Nanobody design against a Prasinovirus GxxExxY protein

The target is a GxxExxY protein from an unclassified Prasinovirus.

Target sequence: MADLVRDVTQAVWTALGPGYSESVYHNAMEVALRKRGVPYETERIIPVTYDGHNVGNVRADIIIDNKIVIEIKSVSRMTEQFRIQIQKYMELTGCKEGYLVNFPTTDSVVHVEYIN

Starting nanobody, numbered sequentially along the chain rather than by an antibody scheme: DVQLVESGGGSVQAGGSLRLSCAASGKTSSLLLMGWFRQAPGKEREGVAAGAVRYDFTYYADSVKGRFTVSLDNAENTVYLQMNSLKPEDTALYYCAAGSETGSLRNIFSVFDYWGQGTQVTVSS

In silico complex, binder last:
Amino acid sequence: MADLVRDVTQAVWTALGPGYSESVYHNAMEVALRKRGVPYETERIIPVTYDGHNVGNVRADIIIDNKIVIEIKSVSRMTEQFRIQIQKYMELTGCKEGYLVNFPTTDSVVHVEYIN
Amino acid sequence: DVQLVESGGGSVQAGGSLRLSCAASGKTSSLLLMGWFRQAPGKEREGVAAGAVRYDFTYYADSVKGRFTVSLDNAENTVYLQMNSLKPEDTALYYCAAGSETGSLRNIFSVFDYWGQGTQVTVSS
Repeated sequence: MADLVRDVTQAVWTALGPGYSESVYHNAMEVALRKRGVPYETERIIPVTYDGHNVGNVRADIIIDNKIVIEIKSVSRMTEQFRIQIQKYMELTGCKEGYLVNFPTTDSVVHVEYIN
Repeated sequence: DVQLVESGGGSVQAGGSLRLSCAASGKTSSLLLMGWFRQAPGKEREGVAAGAVRYDFTYYADSVKGRFTVSLDNAENTVYLQMNSLKPEDTALYYCAAGSETGSLRNIFSVFDYWGQGTQVTVSS
């Protein structure tokens, strides 16, 4: 599974390169998963509750097998806030593995970071 | 250019079990998803269960979750459907299906390209 996320991310980056919005890379990752025979869930809405009340929702980018959360960014610099976000999504979904993926804004190396 | 042949259908009483089998032949190396559909008289065909060929992943319709189990035997190009705790509303013609792509969970039952002829399952009360 770890090699799957890295392979998909690299394949998308090799084909598209820099210059697109985050949503373009997200959609391309979905195509790559479909072509590799990987069923997935996309844009799952996760309610946040406080004392029995819904106080907001968050949206996970890609979930595989209720075990893996993938969060996709297209930024010039990764921040600790992104790591906190995916860890929170893992707590809320029960997924035991997370992958933080960044498609850089310039011609650089894609980032795939495992979060447990 | 993929042929799917179902077997294992029959009649059982409510609460009983059946195991369906589907053998794939032809150009099976392109298949990435296999699964089962059913159609009751006067109803539209509906997805029942799907399994990924290359990954340990299964998906079920809500109406059968916890009662039915899909499994794949890649060495024999065969998909199975174990049906337990059968109910009269499970009575239908059951179709094996296969696809050369997968989909998201929202449309996973919309991506199948190949279909078998169907095997009848009848559950009496």

All structures and binding effects here are model predictions, and experiments might show something different.

The first step changes A to G at position 52, in the binder's CDR2, where the alanine rests against P39 in a target loop. The predicted effect of this change on binding is negative. The variant cannot be placed on the target with confidence. Glycine removes the methyl group that meets the proline ring and loosens the backbone, and either could account for the loss. The starting design remains the current lead.

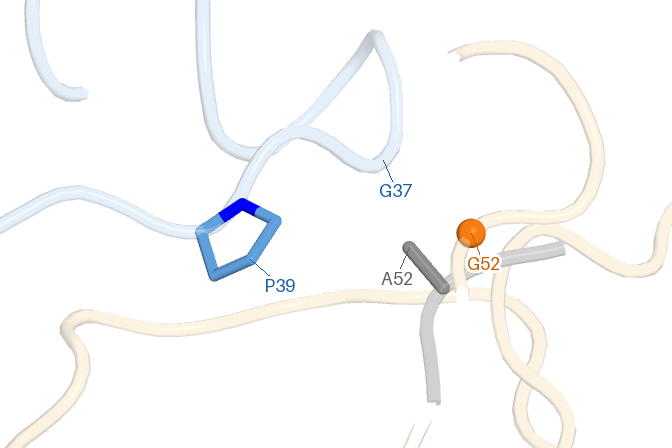
The change of A to G at position 52 is shown near target G37 and P39, with the old side chain in gray, the new one in orange and target residues in blue. Throughout, dashed lines are the polar contacts of just the one model drawn; the text goes by what most predictions agree on, which may be fewer bonds.

The next step pairs F to L at position 57 with L to E at position 105. In CDR2, F57 lies against target P39 and D65. In CDR3, L105 makes a backbone-to-backbone hydrogen bond with target Y40 and leans on E41, a strand residue. If both changes are applied, binding is expected to go down. No reliable bound structure emerges. A glutamate beside target E41 could bring like charges together, but the smaller side chain at 57 may also contribute. Neither change is kept.

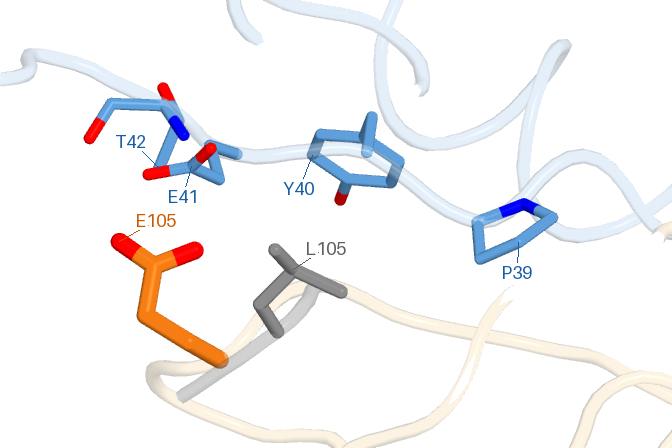
The change of L to E at position 105 is shown with target P39, Y40, E41 and T42.

Another step changes I to F at position 108, a CDR3 residue that only grazes target P39. Following this change, the binder is predicted to bind more weakly. Its position on the target becomes uncertain. A rigid aromatic ring may be too bulky here, or may disturb the fold of CDR3, though the light original contact cannot settle the matter. I108 stays.

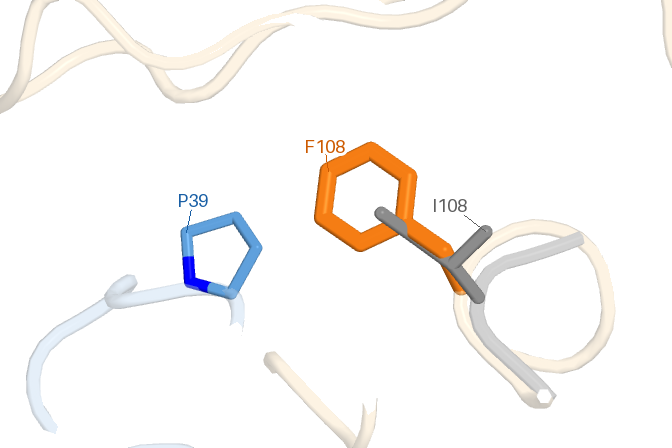
The change of I to F at position 108 is shown near target P39, with the variant laid onto the earlier design's pose.

Position 105 is then changed on its own, from L to T, replacing the leucine that bonds to the backbone of target Y40 and covers part of E41. The modelled effect on binding is negative. There is no dependable pose to inspect. Threonine can in principle make the same backbone bond, so the result suggests that the side chain matters too, perhaps through leucine's reach and nonpolar shape. The leucine is retained.

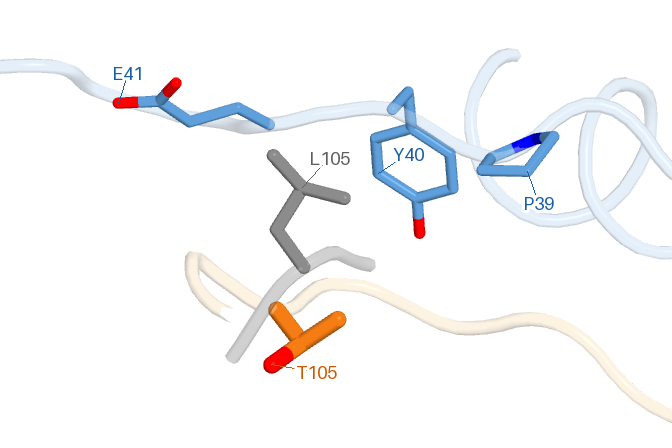
The change of L to T at position 105 is shown with target P39, Y40 and E41.

Two CDR2 changes come together next, A to V at position 52 and Y to F at position 55. A52 touches target P39, while Y55 lies across target M1, G37 and V38. If this pair is applied, predicted binding goes down. The model finds no convincing arrangement of the complex. Valine may crowd a space that fits alanine, which would agree with glycine leaving it underfilled, but the loss of the tyrosine hydroxyl could matter as well. The current lead is unchanged.

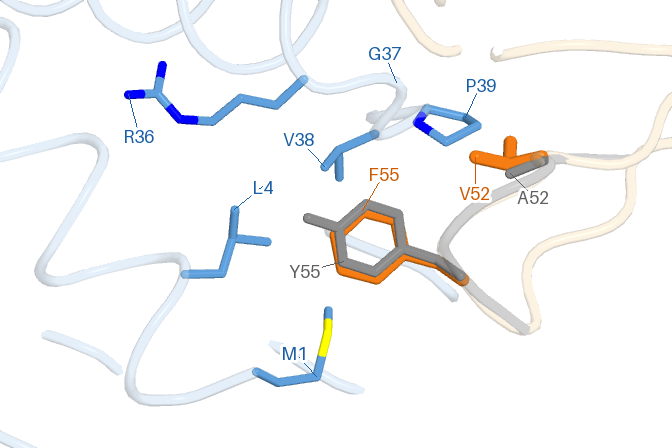
The changes of Y to F at position 55 and A to V at position 52 are shown with target M1, L4 and R36 through P39, the variant laid onto the earlier design's pose.

The following step combines Y to S at position 55 with L to P at position 105. The tyrosine covers target M1, G37 and V38, and the leucine meets Y40 and E41. With these changes, the binder is expected to bind more weakly. The binding mode is left unresolved. Serine gives up a broad ring surface, while proline restricts the backbone and has no amide hydrogen to donate. Either could be harmful, and both are dropped.

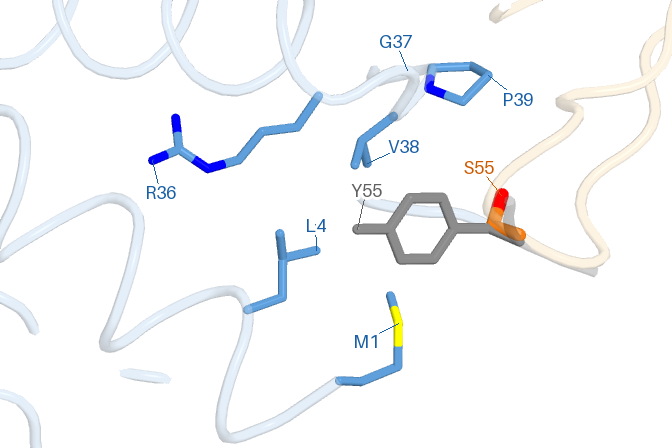
The change of Y to S at position 55 is shown with target M1, L4 and R36 through P39, the variant laid onto the earlier design's pose.

Within CDR3, one step changes E to Y at position 101 and S to D at position 104. E101 lies along K35, near the end of a target helix, and forms a salt bridge with it. S104 sits against target Y40. The computed effect of the pair on binding is negative. The variant has no trustworthy placement. Tyrosine cannot form the salt bridge, and aspartate puts a charge beside an aromatic ring and near target E41, so there are plausible costs at both sites. The starting design is still the current lead.

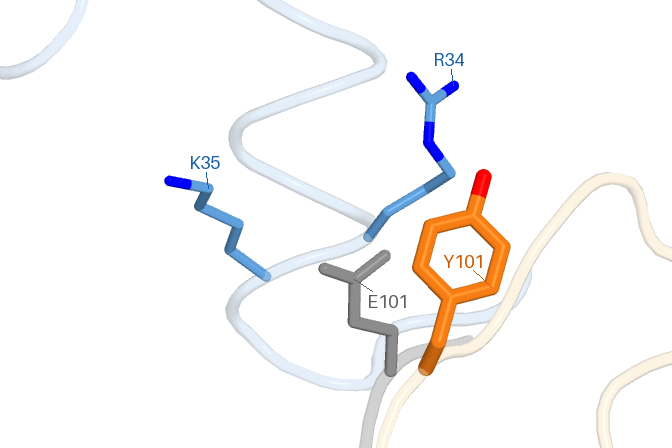
The change of E to Y at position 101 is shown with target R34 and K35.

The next pair is F to I at position 57 and S to T at position 104. The phenylalanine contacts target P39 and D65, and the serine contacts Y40. If these changes are applied, binding is predicted to go up. I57 and T104 keep the same partners, and binder G103 gains a backbone-to-backbone hydrogen bond with target Y40, although E101 no longer lies as closely along K35. Threonine's branched side chain may favor an extended backbone that lines up with the target, or isoleucine may fit better beside P39. The credit cannot be divided, and both enter the current lead.

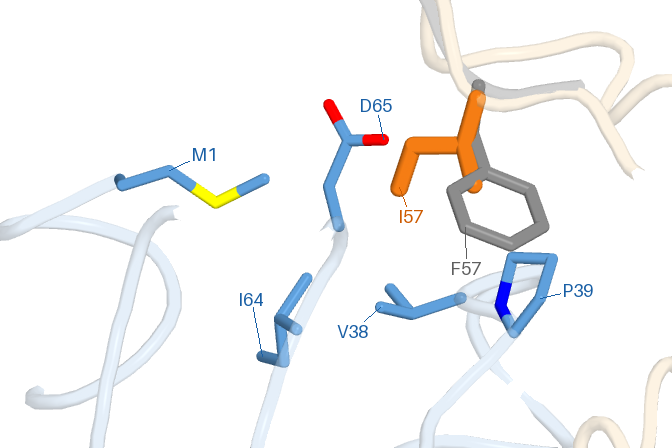
The change of F to I at position 57 is shown with target M1, V38, P39, I64 and D65.

A further step changes G to A at position 99 and S to T at position 100, early in CDR3. Neither residue makes a persistent contact with the target. Following these changes, the binder is modelled as binding more strongly. The new residues also stay clear of the target, so contacts do not explain the gain. Both are more conformationally restricted than the residues they replace and may help hold the loop in its binding shape. Both are carried forward.

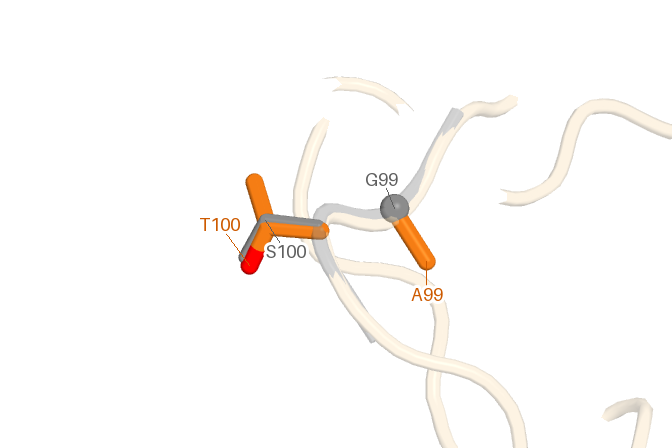
The changes of G to A at position 99 and S to T at position 100 are shown, with no target residue close enough to be drawn.

In CDR1, the next step changes L to H at position 32, where the leucine rests on target G37. The predicted effect on binding is strongly negative. The histidine does make new contacts, hydrogen bonding to the backbone of target K35 and R36 and pressing against R36 and G37. Fitting a bulky polar ring against the end of this helix may cost more in strain or displaced water than those bonds repay. The current lead keeps its leucine.

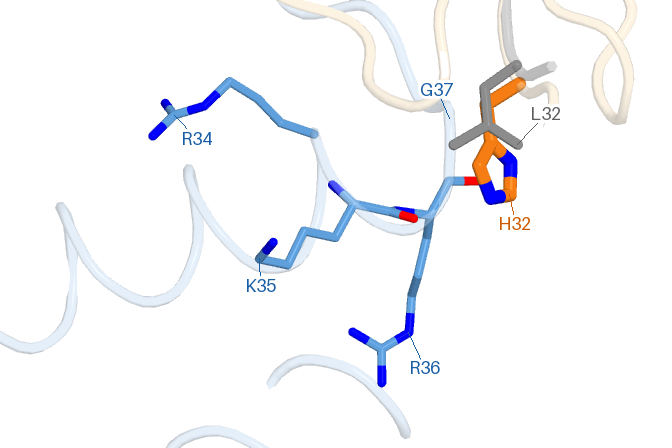
The change of L to H at position 32 is shown with target R34, K35, R36 and G37.

Then comes L to A at position 32, together with G to A at position 103. L32 contacts target G37, and G103 bonds to the backbone of Y40. If the two alanines are introduced, binding is expected to go up. A32 only brushes G37, A103 preserves the backbone bond, and binder E101 settles back along target K35. A small residue at 32 may leave the helix end more room, consistent with the histidine result, while alanine at 103 may steady the loop. Neither is tested alone, and both join the current lead.

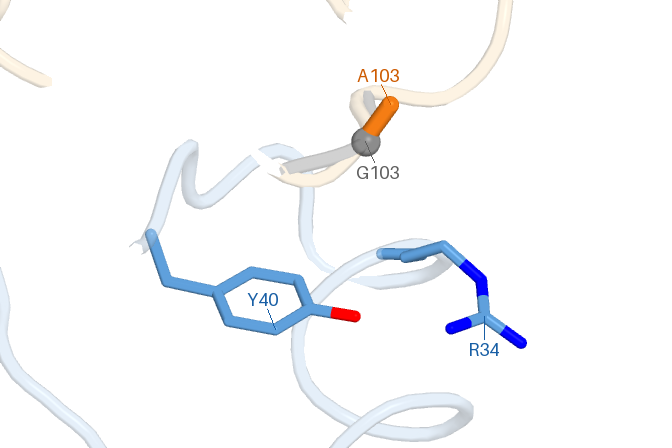
The change of G to A at position 103 is shown with target R34 and Y40.

The next step changes T to V at position 104 and L to M at position 105. T104 lies against target Y40, while L105 bonds to that residue's backbone and touches E41. Following these changes, the binder is predicted to bind much more weakly. V104 now touches both Y40 and E41, and M105 keeps its backbone bond but contacts P39 in place of E41. Binder T102 gains a hydrogen bond to the backbone of target R34, but A103 loses its bond to Y40 and E101 its close fit along K35. The pair appears to shift CDR3 out of its favorable alignment, and it is not kept.

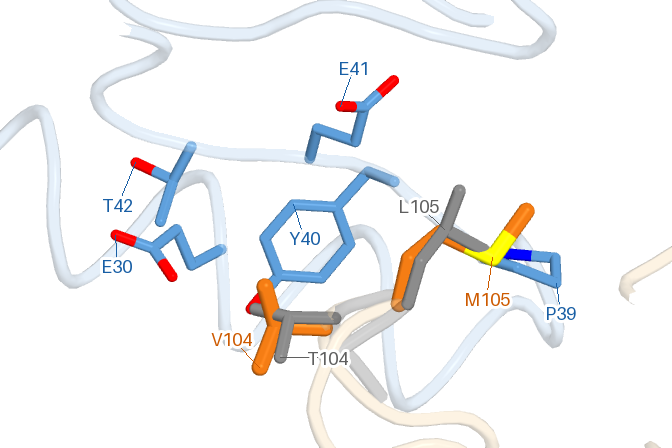
The changes of L to M at position 105 and T to V at position 104 are shown with target E30, P39, Y40, E41 and T42.

A single change follows, T to S at position 102. This threonine makes a backbone-to-backbone hydrogen bond with target R34, bonds to the backbone of V38, and nestles against G37, V38 and P39. The computed effect on binding is positive. Serine keeps all of these interactions, so the contacts offer no direct explanation. It retains the hydroxyl and sheds a methyl group, which may ease a tight fit where the target helix turns into the loop. S102 becomes part of the current lead.

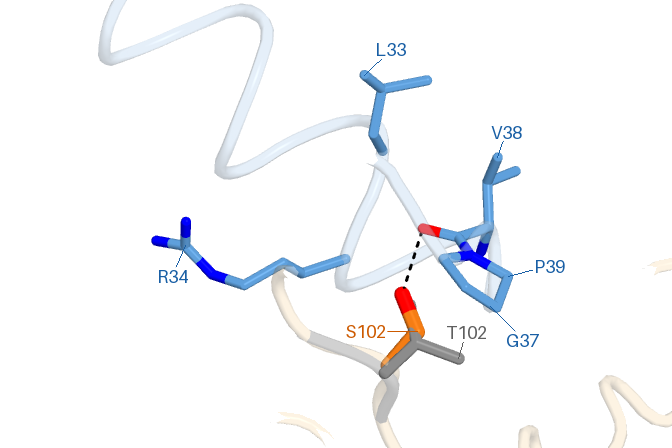
The change of T to S at position 102 is shown with target L33, R34, G37, V38 and P39.

Another step pairs D to T at position 56 with L to A at position 105. D56, in CDR2, is in marginal contact with target D65, and L105 meets Y40 and E41. If this pair is applied, modelled binding goes down. A105 keeps the backbone bond but no longer reaches E41, and T56 skims target M1. The rest of CDR2 shifts too: Y55 trades G37 for R36, I57 picks up M1 and V38, A52 leaves P39, and R54 loses a hydrogen bond to the backbone of R36. The shorter side chain at 105 and the displaced CDR2 could each contribute. The current lead stands.

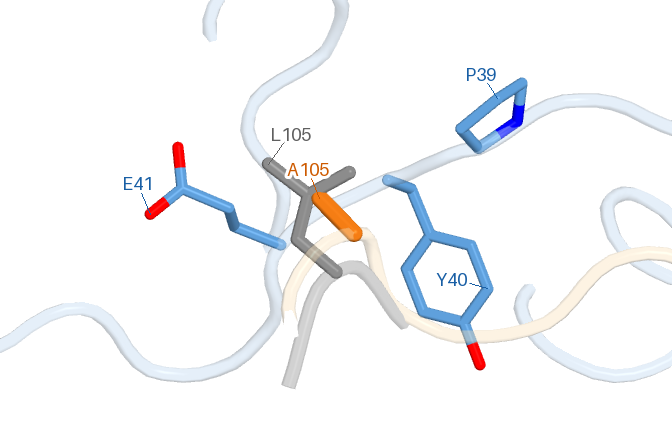
The change of L to A at position 105 is shown with target P39, Y40 and E41.

The binder is next changed from R to K at position 54 and from S to V at position 102. R54 hydrogen bonds to the backbone of target R36. S102 bonds to the backbones of R34 and V38 and fits against G37 through P39. Following these changes, the binder is expected to bind far more weakly. No credible complex is obtained. Valine lacks the hydroxyl that serine and threonine share, and lysine keeps arginine's charge without its reach or hydrogen-bonding geometry. Either loss could be responsible, and neither change is adopted.

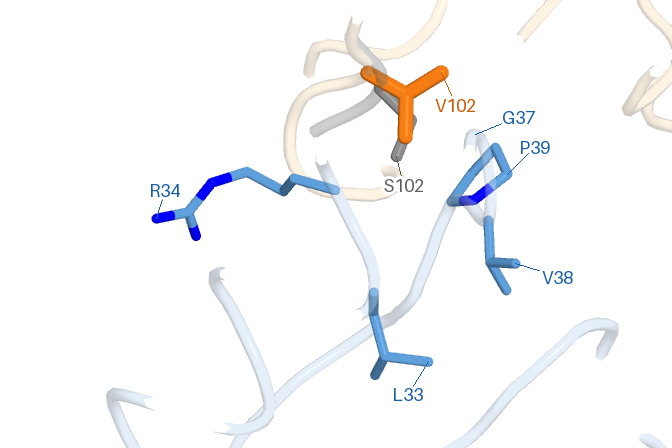
The change of S to V at position 102 is shown with target L33, R34, G37, V38 and P39.

The best design overall is the current lead reached with T to S at position 102. It differs from the start in having A32, I57, A99, T100, S102, A103 and T104. It is predicted to bind far better than the starting nanobody, and its interface is modelled with confidence.

Final sequence: DVQLVESGGGSVQAGGSLRLSCAASGKTSSLALMGWFRQAPGKEREGVAAGAVRYDITYYADSVKGRFTVSLDNAENTVYLQMNSLKPEDTALYYCAAATESATLRNIFSVFDYWGQGTQVTVSS

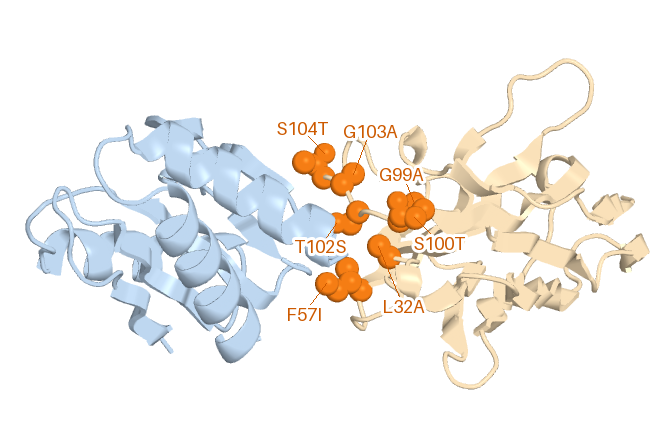
The whole final complex is shown with the target in pale blue, the binder in pale orange and the side chains that differ from the start as orange spheres.

The predictions favor a binder that follows the target's backbone from the helix end at R34 through the loop to E41. CDR3 supplies the core of this, with backbone hydrogen bonds from S102 to target R34 and from A103 and L105 to target Y40. The favored side chains are small and hydroxyl-bearing at 102, threonine at 104 against Y40, leucine at 105 against E41, and glutamate at 101 opposite K35. Alanines at 99 and 103 and threonine at 100 appear in favorable pairs and may steady the loop.

Around target P39, the predictions favor modest nonpolar side chains: A52, I57 and I108 on the binder. R54 bonds to the backbone of target R36, and Y55 covers L4, G37 and V38, though neither position is varied alone. The changes to avoid are histidine at 32, where alanine is compatible with better predicted binding, glycine at 52, phenylalanine at 108 and threonine at 105. Every other replacement of L105, and the removal of a hydroxyl at 102 or 104, also fares worse, although only in paired changes. Across these steps, preserving the backbone pairing with a close, uncrowded fit appears to matter more than adding contacts.